Q: The target is the attachment invasion locus protein of the Yersinia pseudotuberculosis complex: MKKILLSYSLISCLSIVSSNIYAADENSISVGYAQSHAKADGASLGDDPQGFNLKYRYEFNDHWGIINSFAYTHKGYDFYYGNSKIGSGNIDFYSLSTGPIFRINEYVSLYGLIGAFHGESKLSLLEFDQSESFSKTAMLAGLGGQFNPYPNVVIDVSYEYSKLDDVKVGTWMLGAGYRF
The starting binder is: MKEEILEAIMEALKLAKKNGDPSAFAQAAMLLMAFSQVEDDDSPEAKEILSQLKDLIKKLKEEADD

Modelled complex:
Amino acid sequence: MKKILLSYSLISCLSIVSSNIYAADENSISVGYAQSHAKADGASLGDDPQGFNLKYRYEFNDHWGIINSFAYTHKGYDFYYGNSKIGSGNIDFYSLSTGPIFRINEYVSLYGLIGAFHGESKLSLLEFDQSESFSKTAMLAGLGGQFNPYPNVVIDVSYEYSKLDDVKVGTWMLGAGYRF
Amino acid sequence: MKEEILEAIMEALKLAKKNGDPSAFAQAAMLLMAFSQVEDDDSPEAKEILSQLKDLIKKLKEEADD
């Protein structure tokens, strides 16, 4: 008698689970390479920091979704005069962004990003046993695309731009991931 | 001239930080990088670096006075 009631409950749970499985390709995660470049007055400000990018996408329906992005790039320097080390420096760039992503077809999606960009620079001079650091946060804007050569495979490419007063920083990113 | 250049770099960094001027901070850092590539601190290159540092410091002091 109570076995019939349990069977109804199990069938209902299986239907819900089956429905969720058919909608399971809502999520994508990707990891990639990131490279930044900074300019002031059209001139490059040293070597390009390098690092990684993480992205997470959620698809609301067959066309629209949201994508979130984190990037970190870093470059370290040691300064020498002759054979003597005179100082060191670090540059760190962080970005955190979000935006709408639109699926054009089963293979291609395009997105825009807005967010916050944070830059840090630190210089230490051994001669004076002193260091100075500078940090600034600004808005960023970005554009990108995702390619699904297979339904569960993600290829991601993007570019982000930020302006820290008179310093312009661009970051390109290339990643691969999994849609599930 | 090494010490004079390093003192000027530190002053430029402090002023750039005080003024909130990221490009000036970066410029002082680039002048340090340029100086690290100079083989002789009596060279024309080192004198040019010091001259640019003095100009940067002057600019930063004028920004602070506004």
């Amino acid at each position: 008698m109570k076995k019939i009631l349990l069977s109804y409950s199990l069938i209902s749970c299986l239907s819900i689970v089956s429905s969720n499985i058919y909608a399971a390709d809502e999520n994508s995660i990707s990891v990639g390479y990131a490279q930044s470049h900074a300019k002031a007055d059209g001139a490059s400000l040293g070597d390009d920091p390098q690092g990684f990018n993480l992205k997470y996408r959620y698809e609301f329906n067959d066309h629209w979704g949201i994508i979130n992005s984190f990037a970190y790039t870093h470059k370290g320097y040691d300064f020498y005069y002759g054979n003597s080390k005179i100082g060191s420096g670090n540059i760190d760039f962080y970005s955190l962004s979000t935006g709408p992503i639109f699926r054009i077809n089963e293979y291609v999606s395009l997105y825009g990003l807005i967010g916050a960009f944070h830059g840090e620079s630190k210089l230490s001079l051994l001669e004076f046993d002193q260091s100075e650091s500078f940090s600034k946060t600004a808005m960023l804007a970005g554009l990108g695309g995702q390619f699904n050569p297979y339904p569960n495979v993600v290829i991601d490419v993007s570019y982000e731009y930020s302006k820290l007063d008179d310093v312009k920083v661009g970051t390109w990113m290339l990643g691969a991931g999994y849609r599930f | 001239m090494k010490e004079e250049i390093l003192e000027a770099i530190m002053e430029a960094l402090k002023l750039a930080k005080k003024n909130g001027d990221p490009s000036a901070f970066a410029q002082a850092a680039m002048l340090l990088m340029a100086f690290s590539q100079v083989e002789d601190d009596d060279s024309p290159e080192a004198k040019e670096i010091l001259s640019q540092l003095k100009d940067l410091i002057k600019k930063l002091k004028e920004e602070a006075d506004d």
All structures and effects on binding here are computed predictions, not measurements.

The first candidate mutates the binder with E3Y/E7R/F25R/D40N. E3 sits near target E127, E7 touches target F128, F25 covers the target's S121 and E132 to F134, and D40 grazes target Y81. Are these worth keeping?

A: No, predicted binding declines sharply, with no reliable placement of the binder. Trading a well-embedded ring for a charge at 25 is one plausible cause.

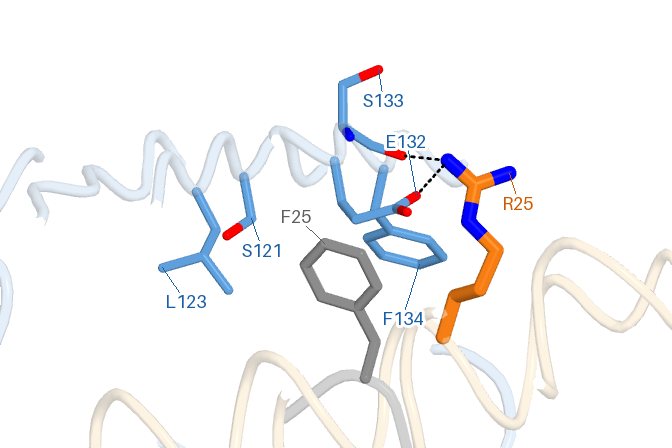
F25R beside target S121, L123 and E132 to F134, with the old side chain gray, the new one orange and target residues blue. Throughout, dashed lines are the polar contacts of just the one model drawn; the text goes by what most predictions agree on, which may be fewer bonds.

Q: E7Q/P22D/M30Q alters contacts with target F128, the target's F134/D165/V167 patch and target L45, respectively. Tighter or looser?

A: Neither, in the prediction. Those contacts persist, and D22 and Q30 add hydrogen bonds to the target backbone, perhaps offset by D22 nearing the negative target D166. The template stays.

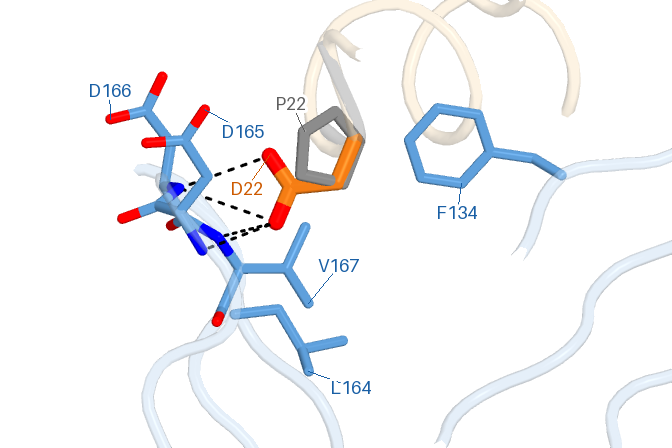
P22D beside target F134 and L164 to V167.

Q: In L6Y/E7D/S36N/D41K, L6 and E7 meet target F128, S36 meets target F79, and binder D41's backbone bonds to target Y81. Favourable or unfavourable?

A: Strongly unfavourable, as modelled. No dependable complex forms, so the culprit is unclear.

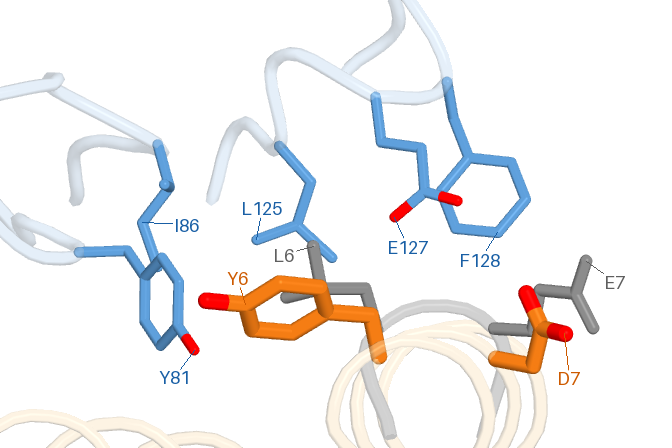
L6Y and E7D near target L125, E127 and F128.

Q: L6 rests against target E127 and F128, L32 against target F79 and L125, and D40 skims target Y81. Is L6Q/L32A/D40P a help or a hindrance?

A: A major predicted hindrance, leaving the binding mode uncertain. Removing both leucines probably strips away hydrophobic contact.

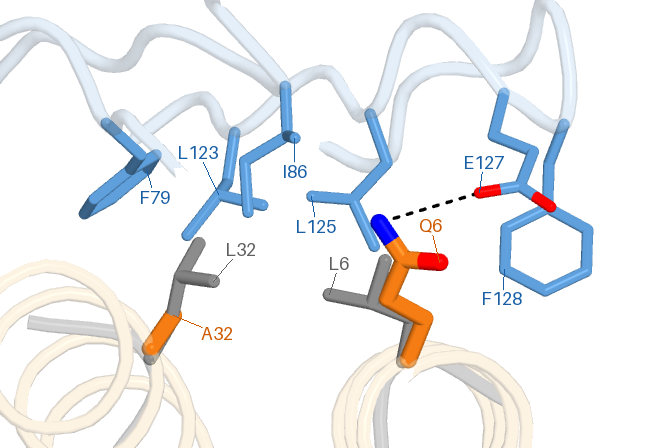
L6Q and L32A near target F79, L125 and F128.

Q: K17 forms a salt bridge with target E132, S23 bonds to target D166, and binder D40 and D41 lie by target Y81. Would K17E/S23D/D40H/D41A be worth adopting?

A: No, expected binding falls steeply, with no settled pose. E17 and D23 would each face an acidic partner, which suggests repulsion.

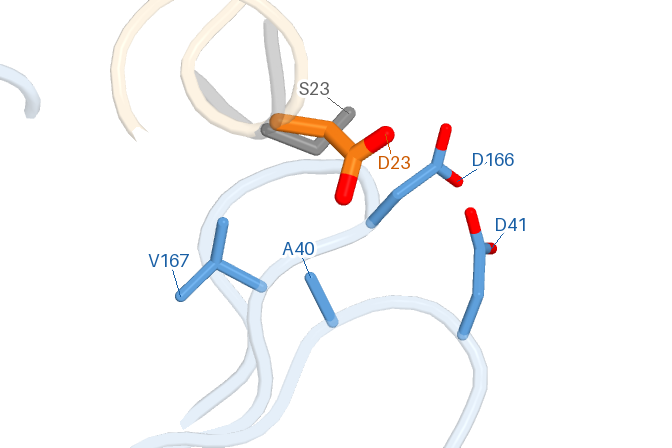
S23D near target D166 and V167.

Q: E7 touches target F128, M10 target L125, F128 and Q130, F25 the strands around target F134, and M33 target Y77 and F79. Tighter or looser after E7W/M10N/F25A/M33W?

A: Much looser, by prediction, and the binder has no clear placement. N10 and A25 both give up nonpolar surface, a possible cause.

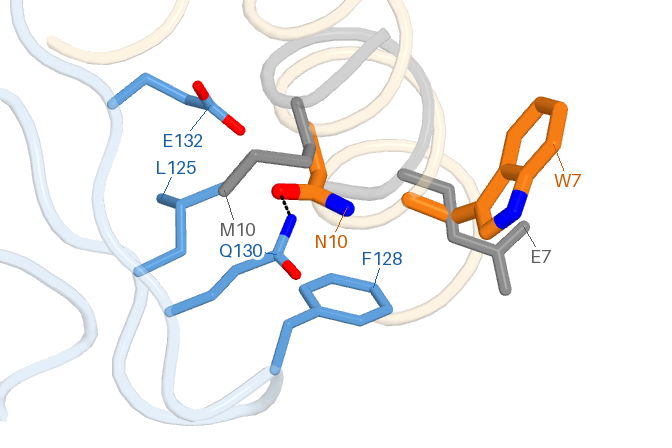
M10N and E7W near target L125, F128 and Q130.

Q: How does M10L fare alone, at that same contact with target L125, F128 and Q130?

A: It is predicted to be very unfavourable, with no trustworthy pose. The contacts don't explain why so mild a change costs so much here.

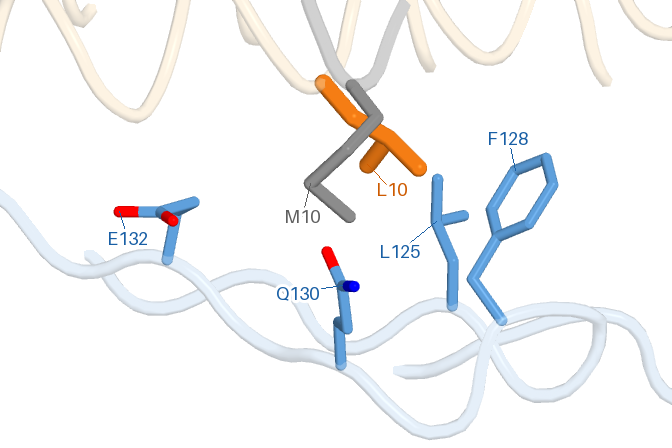
M10L, overlaid on the earlier pose, near target L125, F128 and Q130.

Q: Your verdict on D21I/F25Y/S36L? D21 is near target D166, F25 lies on the target's S121 and E132 to F134, and S36 on target F79.

A: A predicted hindrance. Y25 bonds to target E132's backbone and L36 reaches target Y81 and I86. However, binder K17 loses its salt bridge and L32 leaves target L125, which may outweigh the gains.

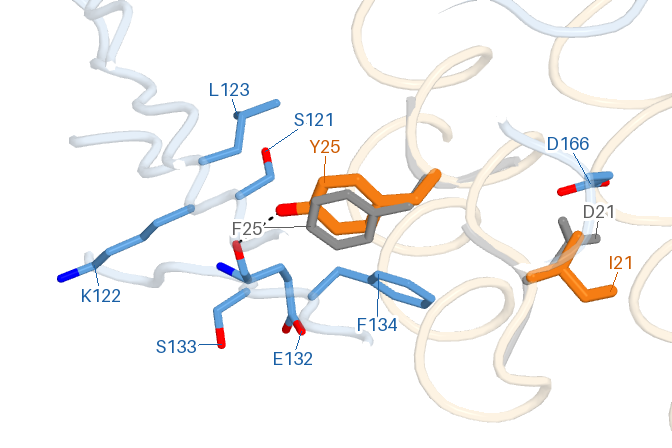
F25Y and D21I near target S121, E132, F134 and D166.

Q: L13 touches target L123 and E132, K17 pairs with that E132, and F35 meets target Y81 and I86. Is L13D/K17L/F35I worth keeping?

A: No, modelled binding drops heavily and no convincing complex emerges. Placing an acid beside target E132 while removing its lysine partner is probably costly.

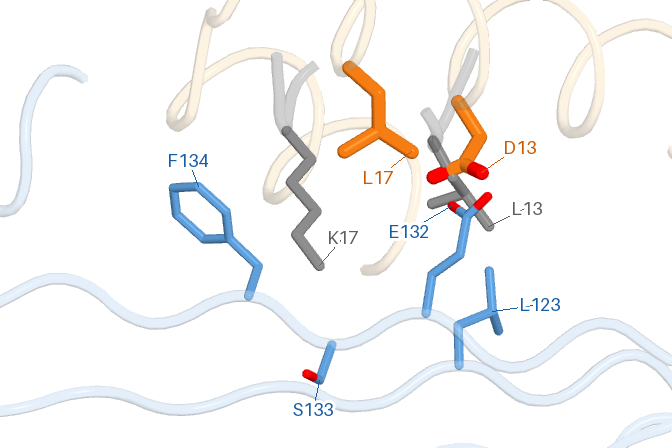
K17L and L13D near target L123 and E132.

Q: F25W changes only the ring over target S121 and E132 to F134. Tighter or looser?

A: Tighter, in the prediction, and it becomes the template. W25 keeps those contacts, adds target L123 and hydrogen-bonds to target S121, while binder G20 and P22 reach target K136. The larger ring and its NH donor seem to suit this partly polar surface.

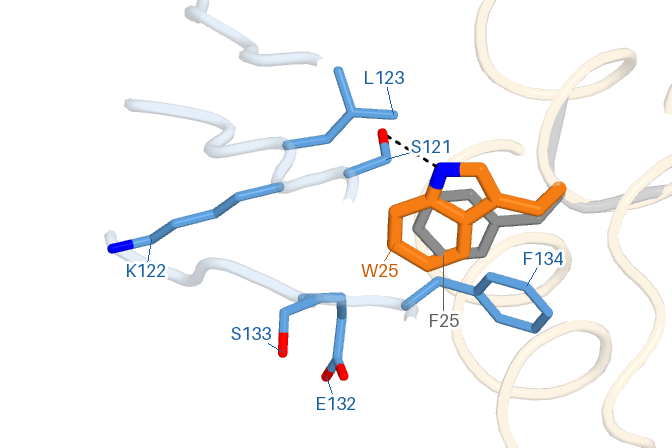
F25W against target S121 to L123 and E132 to F134.

Q: E3 lies near target E127 and E7 on target F128, while A16 and E39 only brush target F134 and Y81, respectively. Is E3A/E7D/A16L/E39R favourable?

A: It is computed to be highly unfavourable, without a reliable pose. The old contacts offer no clear reason.

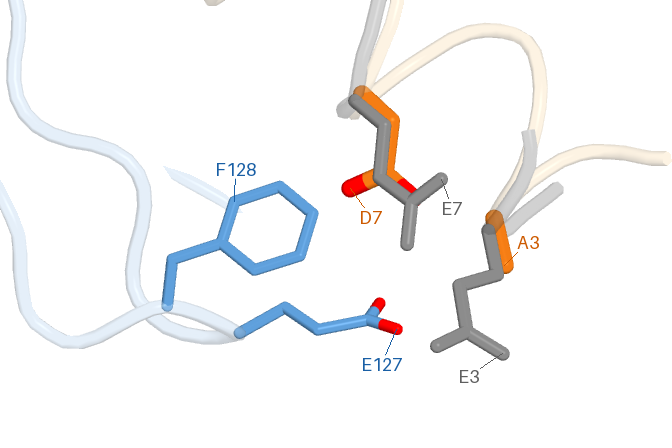
E3A and E7D, overlaid on the earlier pose, near target E127 and F128.

Q: E7 touches target F128, M10 target L125 and Q130, and K14 and K17 bond to target Q130 and E132, respectively. Does E7R/M10I/K14A/K17Q help or hinder?

A: It hinders greatly, as predicted, and the binder shifts. I10 touches target L125 and F128 and Q17 meets target F134, but R7 and A14 hold nothing steadily. Losing the lysines' polar bonds may explain it.

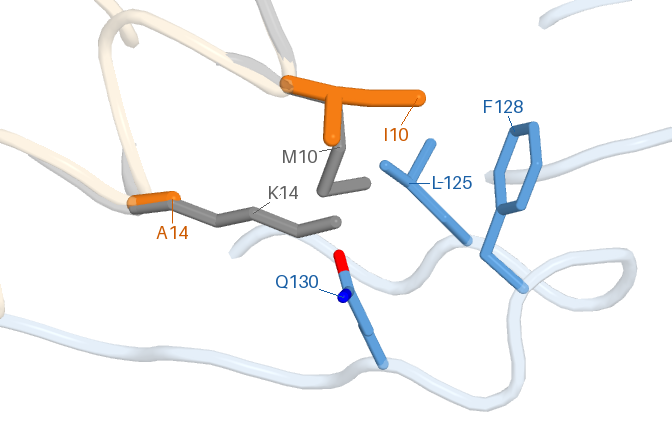
M10I and K14A near target L125, F128 and Q130, with the old binder overlaid on the new pose.

Q: M10 meets target L125 and Q130, P22 nestles among target F134, K136, L164, D165 and V167, and S23 bonds to target D166. Is M10L/P22A/S23T worth adopting?

A: Yes, predicted binding improves, and all three join W25 in the template. L10 adds target F128, T23 bonds to target D166's backbone, and binder Q27 bonds to target D41. A22, which has the backbone NH that proline lacks, bonds to target D165. No mutation earns sole credit, and since M10L fared badly earlier, its effect apparently depends on context.

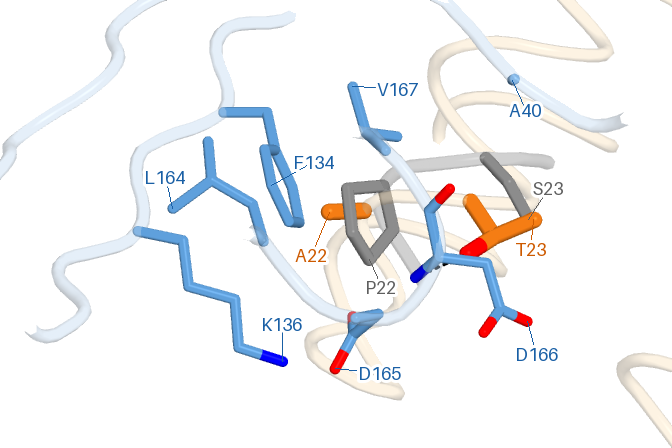
P22A and S23T near target F134 and L164 to V167.

Q: L6 lies on target E127 and F128, L13 on target L123 and E132, and K14 bonds to target Q130. Tighter or looser with L6E/L13Y/K14T?

A: Far looser, in the model. T14 bonds to target E132, but E6 brings like charge to target E127, and binder W25, L32 and M33 lose hydrophobic contacts. Repulsion and poorer packing may both contribute.

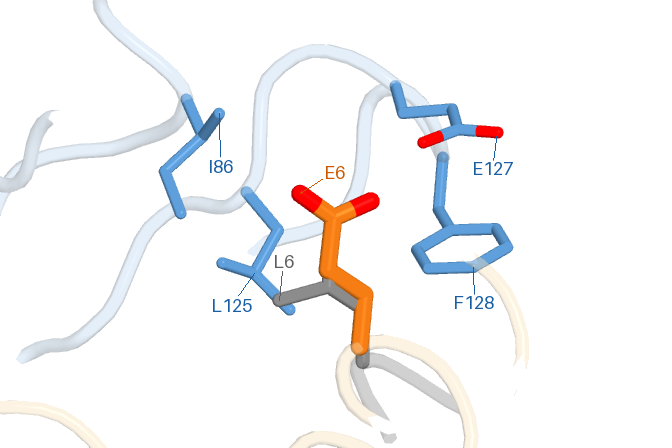
L6E near target L125, E127 and F128.

Q: L10 contacts target L125, F128 and Q130, D21 and A22 adjoin target D165, and Q27 bonds to target D41. Is L10I/D21F/A22M/Q27E favourable or unfavourable?

A: Markedly unfavourable, by prediction. I10 keeps its partners and M22 reaches target V167, but F21 makes little contact and E27 none that lasts. Binder K17's salt bridge and T23's backbone bond also vanish, so lost polar contacts may be responsible.

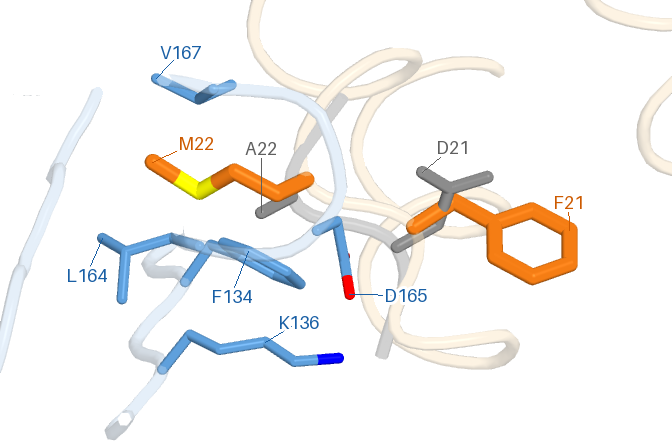
A22M and D21F near target F134, L164, D165 and V167.

Q: What about E3Q/A16V/D21L? E3 grazes target F128, A16 grazes target F134, and D21 is near target D165.

A: A hindrance, as modelled. Q3 and V16 make fuller contact, but L21 hardly engages and binder Q27 loses target D41. Relieving like charges is evidently not enough.

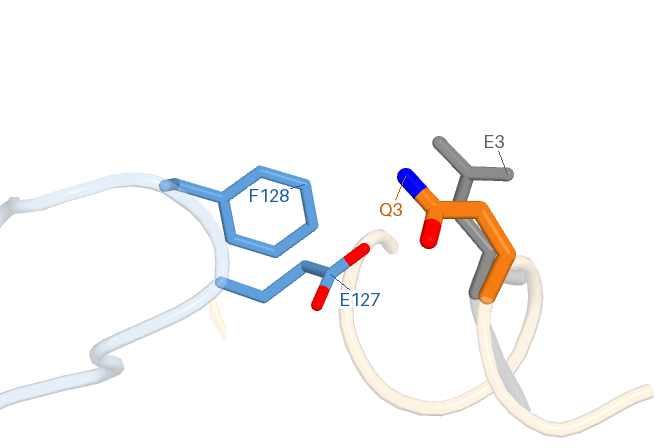
E3Q beside target E127 and F128.

Q: Is L13Y worth keeping alone, where the leucine touches target L123 and E132?

A: No, predicted binding declines. Y13 retains only target L123, while binder W25 loses that residue and L32 loses target L125. The bulkier ring probably disturbs its neighbours' fit.

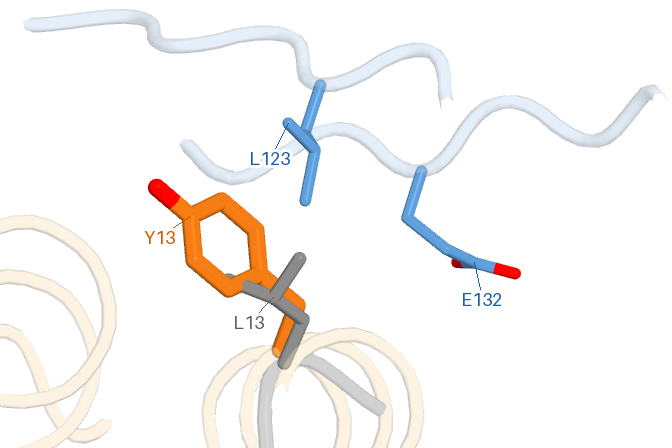
L13Y beside target L123 and E132.

Q: A29 skims target L123, L31 has no stable partner, M33 touches target F79, and V38 brushes target Y81. Tighter or looser after A29G/L31Y/M33R/V38T?

A: Tighter, as predicted, so all four are kept. R33 spans target Y77 and F79, and binder W25 gains target K122, while the other mutated positions make little or no contact. Arginine lying against aromatic rings is a plausible benefit, though nothing isolates it.

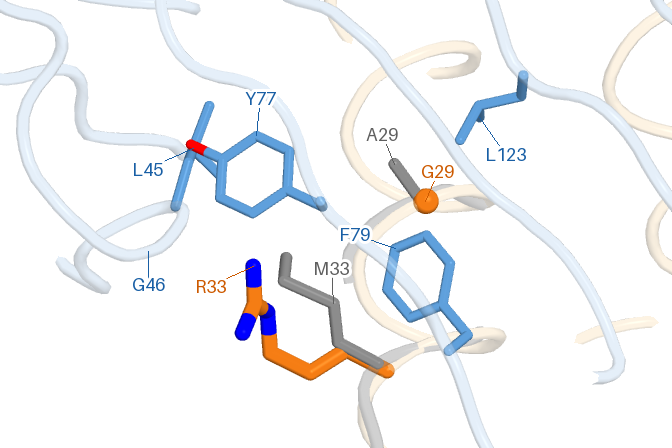
M33R and A29G near target Y77, F79 and L123.

Q: Which design is best overall?

A: That last candidate, with a confidently modelled interface and far better predicted binding than the start. It carries M10L/P22A/S23T/F25W/A29G/L31Y/M33R/V38T: MKEEILEAILEALKLAKKNGDATAWAQAGMYLRAFSQTEDDDSPEAKEILSQLKDLIKKLKEEADD

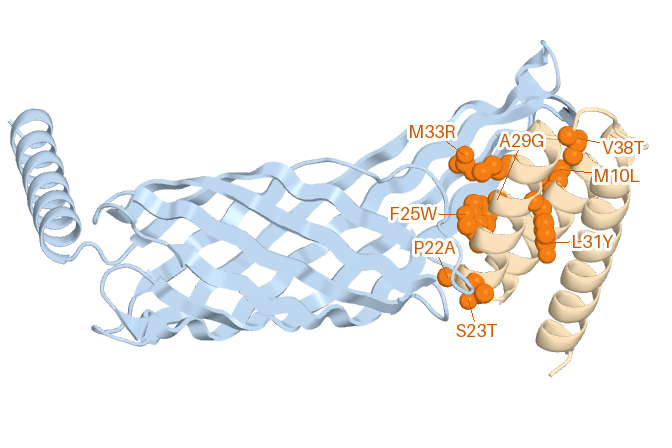
The final complex, with the target pale blue, the binder pale orange and side chains changed from the start as orange spheres.

Q: What does this target want from a binder?

A: The predictions favour two helices laying hydrophobic side chains across its strands. Tryptophan at binder position 25, over target S121, L123 and F134, is the one gain shown in isolation, and leucine beats tyrosine at 13. Binder L6, L32 and F35 cover target F128, L125, F79 and Y81, with R33 against target Y77 and F79. Position 10 is sensitive, and leucine succeeds there only alongside other mutations.

Around that core, the predictions favour binder K14 and K17 facing target Q130 and E132, and small residues at 22 and 23 bonding to the target's D165 and D166 loop. They argue against acids at binder 6, 13, 17 and 23, shrinking the ring at 25, and large hydrophobic residues at 21, although these warnings come from combined mutations.